Antibody Fv variants against a Streptomycetaceae carrier domain-containing protein

The target is a carrier domain-containing protein from Streptomycetaceae: MDVADRVTAVLVRMYRLAPESVLPDVPLYRLHIDSLALEELRLVLEDELRIDLEDVRLTSRSTVRELMDAVCAKTATV

The starting Fv, numbered sequentially along each chain, is: VH: QVQLVQSGAEVKKPGASVKVSCKASGYTFTDYNINWVRQAPGQGLEWMGEILFSNGEAYYDEKFQGRVTMTRDTSISTAYMELSRLRSDDTAVYYCARGGDKGDLSFYYWGQGTTVTVSS VL: DIQMTQSPSFLSASVGDRVTITCRASQSIYFVLAWYQQKPEKAPKRLIYKASSLQSGVPSRFSGSGSGTEFTLTISSLQPEDFATYYCQQSYSISITFGQGTKLEIK

Backbone model:
């Protein structure tokens, strides 16, 4: 399962999203992911993917693509 | 059962501010964003921004950045939109709106609209 | 911003006619498109979401199709209550945008 599919699965599970709504240029806040929820998401992704996202600059204004790119970059260096 | 009920019509002079309210009922208000959309007379619909009821974070369209403030009061399930430095071309009907389910990216529930008239 | 262009802007038709309204996005929005009906002095009413999903309670004579940049709303047999203005809307990108509207009038 590639990283994008794994991140999508986490988003769908945590926020009860329709998988088809997880599209590249949708901002995270439109998926009801506020700043607190995003911090929780970081922790879940770090644990499940065994990566470190502490220095990644993501906010609720970030898009799904920006999230995917950041996670992919971190898994590529593992 | 979901209802969005807005405040009444407003008449303002150029340079003033207006604050429109949107009272939500029939659902858990902290679970959904509220969007604001306006419509000038004889014109189309224009998205202004959205606010998260959960924490009050607001996200504005660039056209309104610096003039619009969206807030909420969770104790009375009410969202607010305030537009400052009003101009005559801000004359419009202002709507609050919400998606159907979480992750629904368009608007199923709409308030009845609030007419704001800006004239000298 | 993603521009949404509807055609035609104005349409005159008779009860019983089949009508088609098109909406073009300036770039791909996948299927993240909704159609609204609006009558004078009323809030918009969502007819279609996700390009082709019929909203509960909307008559089956309404249908939506398309993906990417080209979308259509079809009314298979126009009824008297269908005379209204119709809007498409994308919510794929950060800035949500609407088409300019199509006013459907009785011939």
């Amino acid at each position: 399962m590639d990283v994008a599919d794994r991140v999508t699965a986490v988003l769908v599970r945590m926020y009860r999203l329709a998988p088809e709504s997880v599209l590249p240029d949708v901002p995270l806040y439109r998926l009801h992911i506020d700043s607190l929820a995003l911090e929780e998401l970081r922790l879940v992704l770090e644990d499940e993917l065994r990566i470190d996202l502490e220095d990644v600059r993501l906010t609720s204004r970030s898009t799904v693509r920006e999230l995917m790119d950041a996670v992919c970059a971190k898994t590529a260096t593992v | 059962q979901v209802q969005l009920v807005q405040s009444g019509a407003e008449v303002k002079k150029p340079g003033a501010s207006v604050k429109v309210s949107c009272k939500a009922s029939g659902y858990t208000f902290t679970d959904y964003n509220i969007n604001w959309v306006r419509q000038a007379p004889g014109q189309g619909l224009e998205w202004m921004g959205e606010i998260l009821f959960s924490n009050g974070e607001a996200y504005y369209d660039e056209k309104f950045q610096g003039r619009v403030t969206m807030t909420r009061d969770t104790s009375i399930s009410t969202a607010y939109m305030e537009l400052s430095r009003l101009r005559s071309d801000d004359t419009a009907v202002y709507y609050c709106a919400r998606g159907g389910d979480k992750g629904d990216l368009s608007f199923y529930y709409w308030g009845q609209g609030t007419t704001v008239t800006v004239s000298s | 911003d993603i521009q949404m262009t509807q055609s035609p802007s104005f349409l005159s038709a008779s009860v019983g006619d089949r009508v088609t309204i098109t909406c073009r996005a300036s770039q791909s929005i996948y299927f993240v498109l909704a159609w609204y009906q609006q009558k004078p002095e009323k809030a918009p009413k969502r007819l279609i979401y996700k390009a082709s999903s019929l909203q509960s309670g909307v008559p089956s004579r309404f249908s939506g199709s398309g993906s990417g940049t080209e979308f259509t709303l079809t009314i298979s047999s126009l009824q008297p209550e269908d005379f209204a203005t119709y809007y498409c809307q994308q919510s794929y990108s950060i800035s949500i945008t609407f088409g300019q509207g199509t006013k459907l009038e009785i011939k």

All structures and outcomes here are computed predictions, with no laboratory measurement behind them.

Round 1. Light-chain I94A shortens a CDR-L3 residue that rests against target P27 and hydrogen-bonds to target R30 through its backbone. The variant is predicted to bind more tightly and becomes the working design. Alanine keeps the backbone bond and gives up the P27 contact, suggesting that the main chain matters here and a bulky side chain is unnecessary.

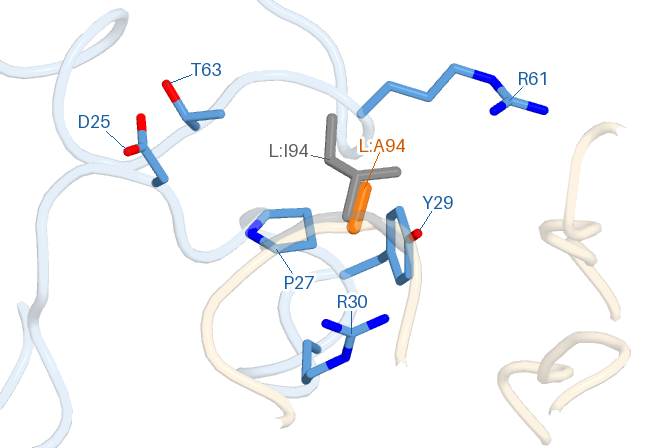
Light-chain I94A near target P27 and R30, with the old side chain gray, the new one orange and target residues blue. Here and below, any dashes link polar atoms that lie close in one sampled model; the description keeps to bonds found in a majority of the models.

Round 2. Heavy-chain E50N replaces a CDR-H2 glutamate that lies against target Y29 and forms a salt bridge with target R30. It comes out behind in the prediction and is dropped. Asparagine still meets Y29 but cannot pair with the arginine's positive charge, which probably explains the loss.

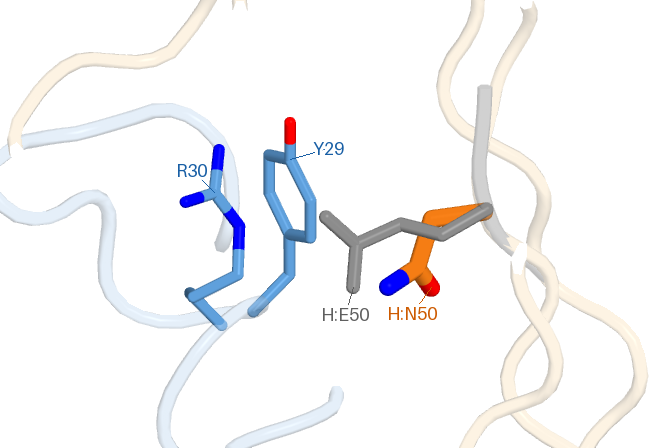
Heavy-chain E50N beside target Y29 and R30.

Round 3. Heavy-chain E57Q, in CDR-H2, is combined with light-chain S91Y/A94I, in CDR-L3. The glutamate hydrogen-bonds to target S35, and both light-chain residues bond to target R30 through their backbones. The combination is predicted to be severely damaging and is discarded. No reliable placement on the target emerges, so the contacts cannot show which swap is responsible.

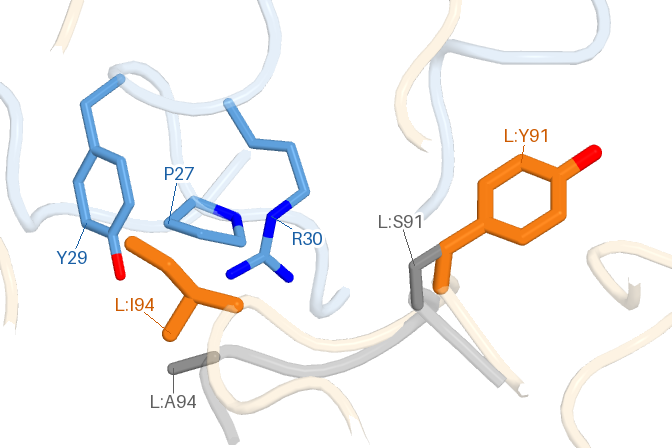
Light-chain S91Y/A94I overlaid on the working design's pose, with target P27, Y29 and R30.

Round 4. Heavy-chain Y59H changes a CDR-H2 ring that sits against target Y29 and R61. The swap is predicted to be tolerated, with no clear gain, and tyrosine stays. Histidine keeps both contacts and adds a hydrogen bond to R61, so either flat ring seems to serve.

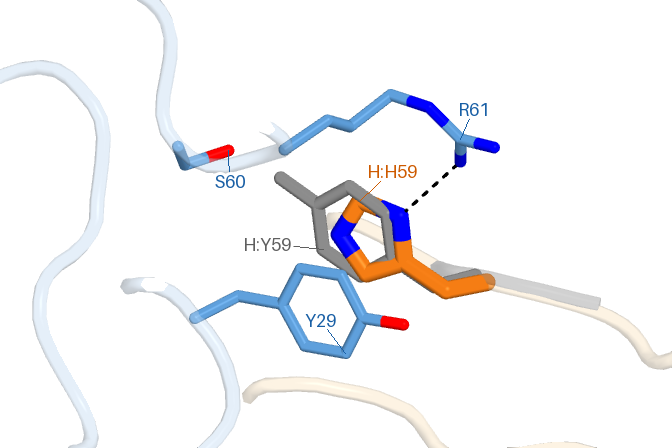
Heavy-chain Y59H with target Y29, S60 and R61.

Round 5. Heavy-chain N33H accompanies light-chain F31L/S91A. The CDR-H1 asparagine bonds to the backbone of target Y29 and touches target H32, the CDR-L1 phenylalanine covers target E20 and L23, and the serine backbone bonds to target R30. The variant comes out level in the prediction and is not adopted. Histidine lies against R30 and H32, leucine has no lasting contact, and alanine preserves the backbone bond. Each swap may be harmless, or their effects may cancel.

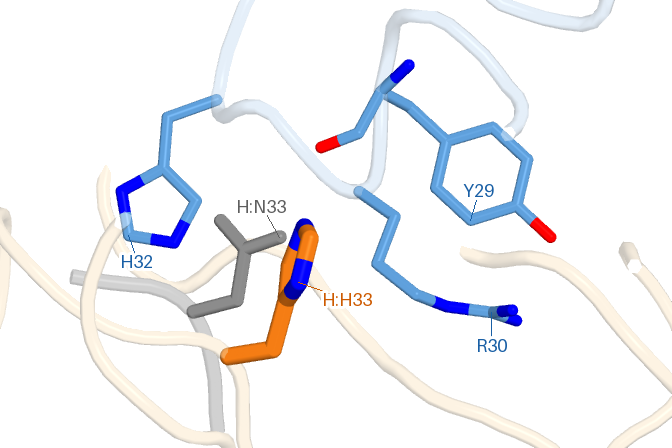
Heavy-chain N33H with target Y29, R30 and H32.

Round 6. Heavy-chain K102R alters a CDR-H3 lysine that has no consistent contact with the target. The swap is predicted to be advantageous and joins the working design. Arginine grazes target Y15, R16 and H32, while heavy-chain L105 gains contact with target V26. The broad guanidinium group may reach this patch more readily than lysine does, although such light contacts explain little.

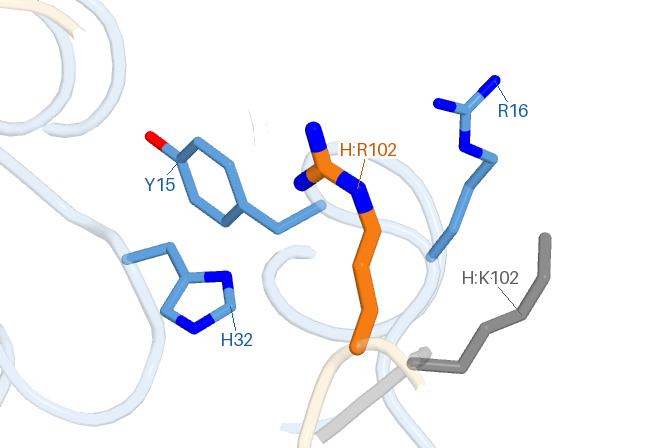
Heavy-chain K102R near target Y15, R16 and H32.

Round 7. Light-chain Y92I replaces a CDR-L3 tyrosine that lies against target L23 and D25, hydrogen-bonds to the side chain and backbone of D25, and pairs backbone to backbone with target V26. The variant is predicted to bind more weakly and is set aside. Only nonpolar contact with D25 survives at this position, pointing to the lost hydrogen bonds as the likely cost.

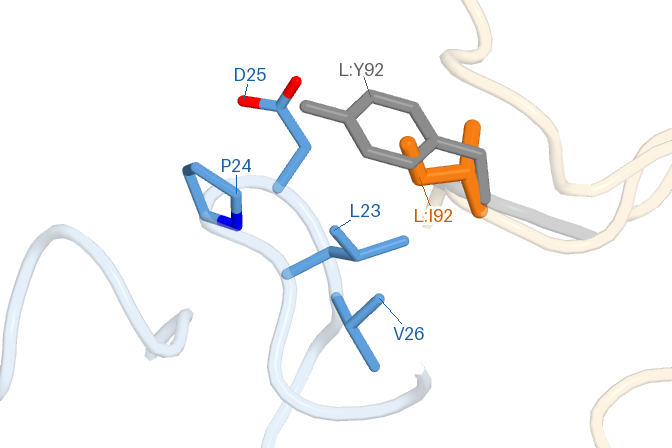
Light-chain Y92I with target L23, D25 and V26.

Round 8. Heavy-chain E57L is paired with light-chain Y30S/F31Y, both in CDR-L1. The glutamate bonds to target S35, the tyrosine covers target L23 and P24, and the phenylalanine meets target E20 and L23. This set falls far behind in the prediction and is not kept. Leucine makes no stable contact and serine only brushes L23, whereas the new tyrosine keeps the phenylalanine's contacts and bonds to the E20 backbone. Losing the S35 bond or the cover over L23 and P24 could be responsible, but neither is tested alone.

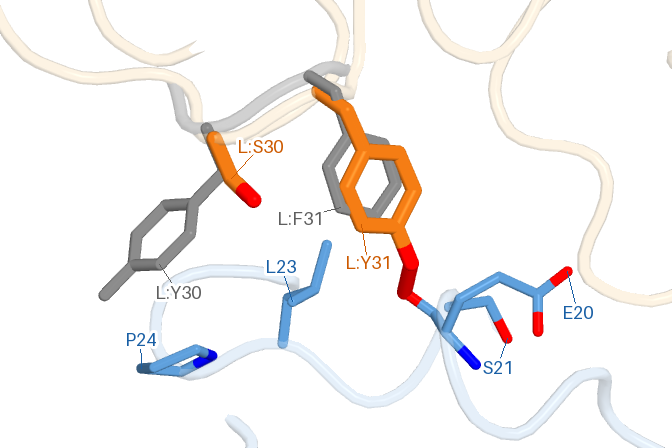
Light-chain Y30S/F31Y with target E20, L23 and P24.

Round 9. Light-chain S91Y, now on its own, enlarges a residue whose backbone bonds to target R30. Binding is predicted to be much weaker, so serine remains. Tyrosine scarcely reaches R30, light-chain Y92 loses its backbone bond to target V26, and light-chain K50 loses its salt bridge to target E20. The ring probably crowds the loop out of position, which could also account for round 3 and fits the tolerance of the alanine-containing variant in round 5.

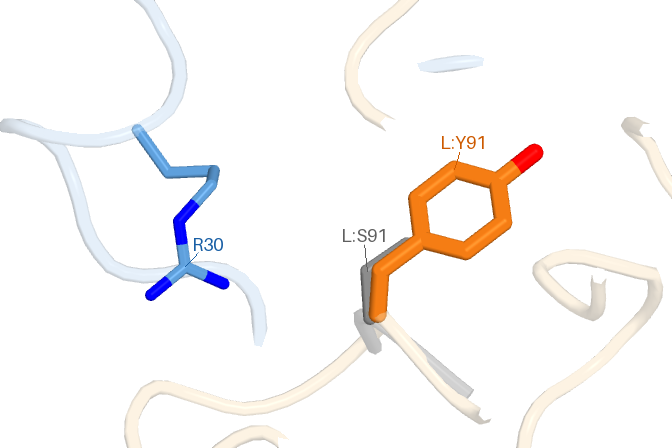
Light-chain S91Y beside target R30.

Round 10. Heavy-chain E50M puts a nonpolar side chain in place of the glutamate that touches target Y29 and pairs with target R30. It is predicted to be highly damaging and is rejected. Like asparagine, methionine keeps the Y29 contact without the salt bridge. Its larger penalty may reflect leaving the arginine with no polar partner at this position.

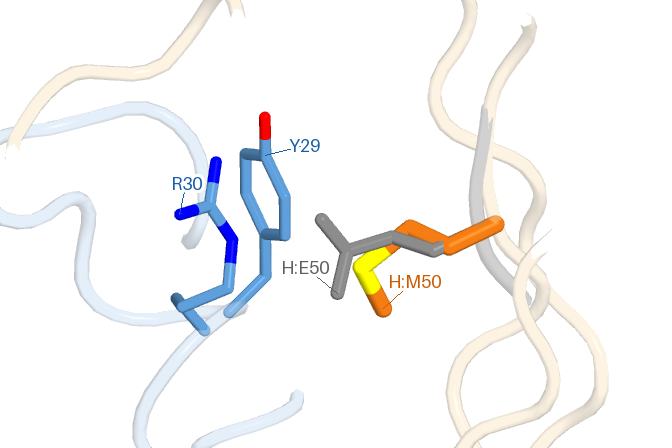
Heavy-chain E50M beside target Y29 and R30.

Round 11. Light-chain I96D introduces an acid where a CDR-L3 isoleucine presses against target R30. The variant comes out far behind in the prediction, and isoleucine is retained. Aspartate does form a salt bridge with R30, but light-chain Y92 loses its backbone bond to target V26. Since heavy-chain E50 already pairs with this arginine, burying a second acid may cost more than it returns.

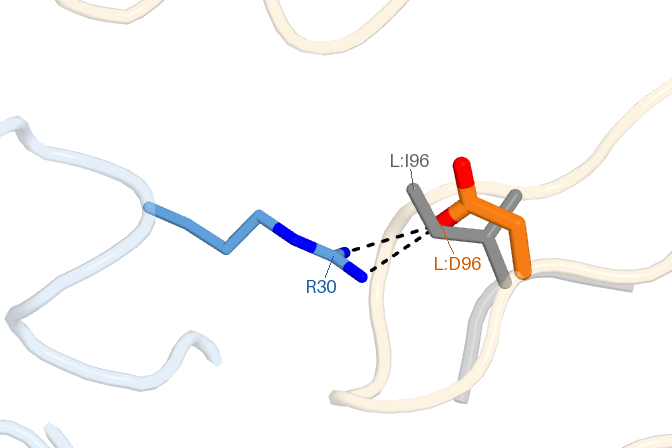
Light-chain I96D beside target R30.

Round 12. Heavy-chain N33F comes with light-chain Y30L/A94T. The asparagine bonds to the target Y29 backbone, the tyrosine rests on target L23 and P24, and the alanine backbone bonds to target R30. The variant is predicted to bind far more weakly, leaving the working design unchanged. Its modelled position is too uncertain to reveal new contacts or single out a swap.

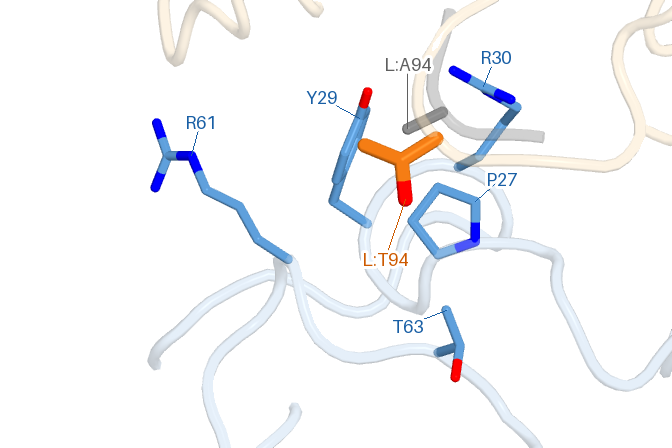
Light-chain A94T near target P27, Y29 and R30.

Round 13. Heavy-chain N33R/F53P/S54R spans CDR-H1 and CDR-H2. The asparagine bonds to the target Y29 backbone, the phenylalanine has no regular target contact, and the serine bonds to target D34. Together the swaps come out ahead in the prediction, and all are carried forward. Heavy-chain R54 forms a salt bridge with D34, while proline stays clear of the target. Heavy-chain R33 lies against target R30 and H32 and bonds to the R30 backbone, despite the neighboring like charges. Heavy-chain D31 also gains a salt bridge with target R16. The new charge pairs plausibly help, but this round cannot divide the credit.

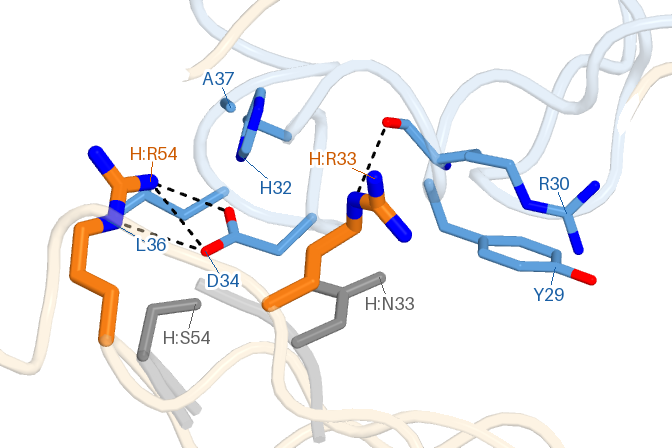
Heavy-chain N33R/S54R with target Y29, R30, H32 and D34.

Round 14. Heavy-chain R54Y exchanges the arginine paired with target D34 for an aromatic residue. The swap is predicted to be strongly damaging, and arginine stays. Tyrosine only skims D34. Serine and arginine both bond to this carboxylate, so the position appears to need a well-placed polar partner for it.

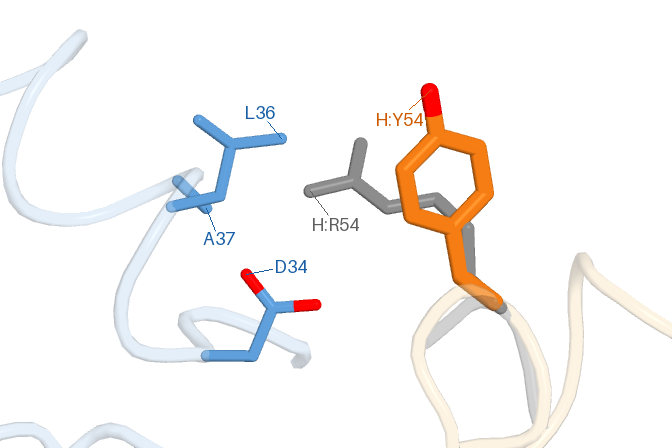
Heavy-chain R54Y near target D34, L36 and A37.

Round 15. Light-chain Y92F removes the hydroxyl from the tyrosine that touches target L23 and hydrogen-bonds to target D25 and, by its backbone, target V26. The variant is predicted to bind much more weakly and is not retained. No dependable bound arrangement is found. Together with round 7, this suggests that the hydroxyl is important, although the contacts do not explain why phenylalanine fares worse than isoleucine.

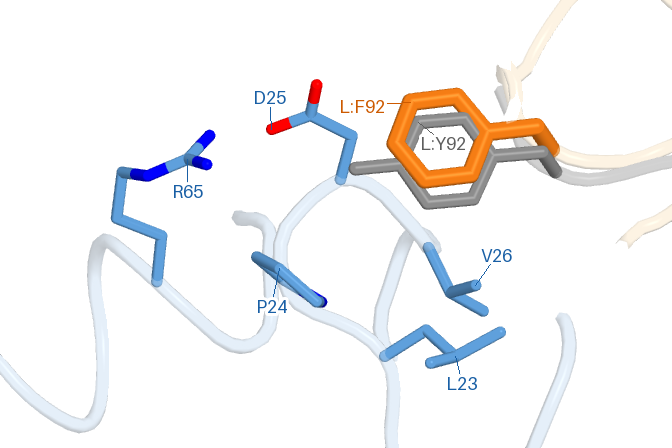
Light-chain Y92F with target L23, D25, V26 and R65.

The best design overall is that of round 13, carrying heavy-chain N33R/F53P/S54R/K102R and light-chain I94A. It is predicted to bind far more tightly than the start, with a confidently modelled interface, and its sequence is: VH: QVQLVQSGAEVKKPGASVKVSCKASGYTFTDYRINWVRQAPGQGLEWMGEILPRNGEAYYDEKFQGRVTMTRDTSISTAYMELSRLRSDDTAVYYCARGGDRGDLSFYYWGQGTTVTVSS VL: DIQMTQSPSFLSASVGDRVTITCRASQSIYFVLAWYQQKPEKAPKRLIYKASSLQSGVPSRFSGSGSGTEFTLTISSLQPEDFATYYCQQSYSASITFGQGTKLEIK

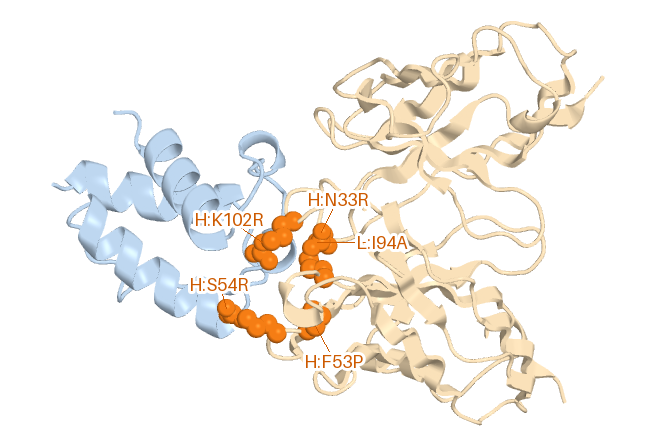
The final complex, with the target pale blue, the binder pale orange and side chains that differ from the start as orange spheres.

The predictions favor a binder that surrounds target R30, with an acid at heavy-chain 50, a nonpolar side chain at light-chain 96, and backbone hydrogen bonds from light-chain 91, 93 and 94. Small side chains suit light-chain 91 and 94. Along target L23 to V26, they favor tyrosine at light-chain 92, supported by aromatic residues at light-chain 30 and 31 whose individual contributions are untested.

On the heavy chain, the favored pattern is arginine at 54 facing target D34, arginine at 102 near target Y15 and H32, and tyrosine or histidine at 59 against target Y29 and R61. Heavy-chain R33 and E57 also make hydrogen bonds, though their value is never isolated. The predictions argue against neutralizing heavy-chain 50, placing tyrosine at heavy-chain 54 or light-chain 91, removing the hydroxyl at light-chain 92, or adding an acid at light-chain 96, even though it offers another salt bridge.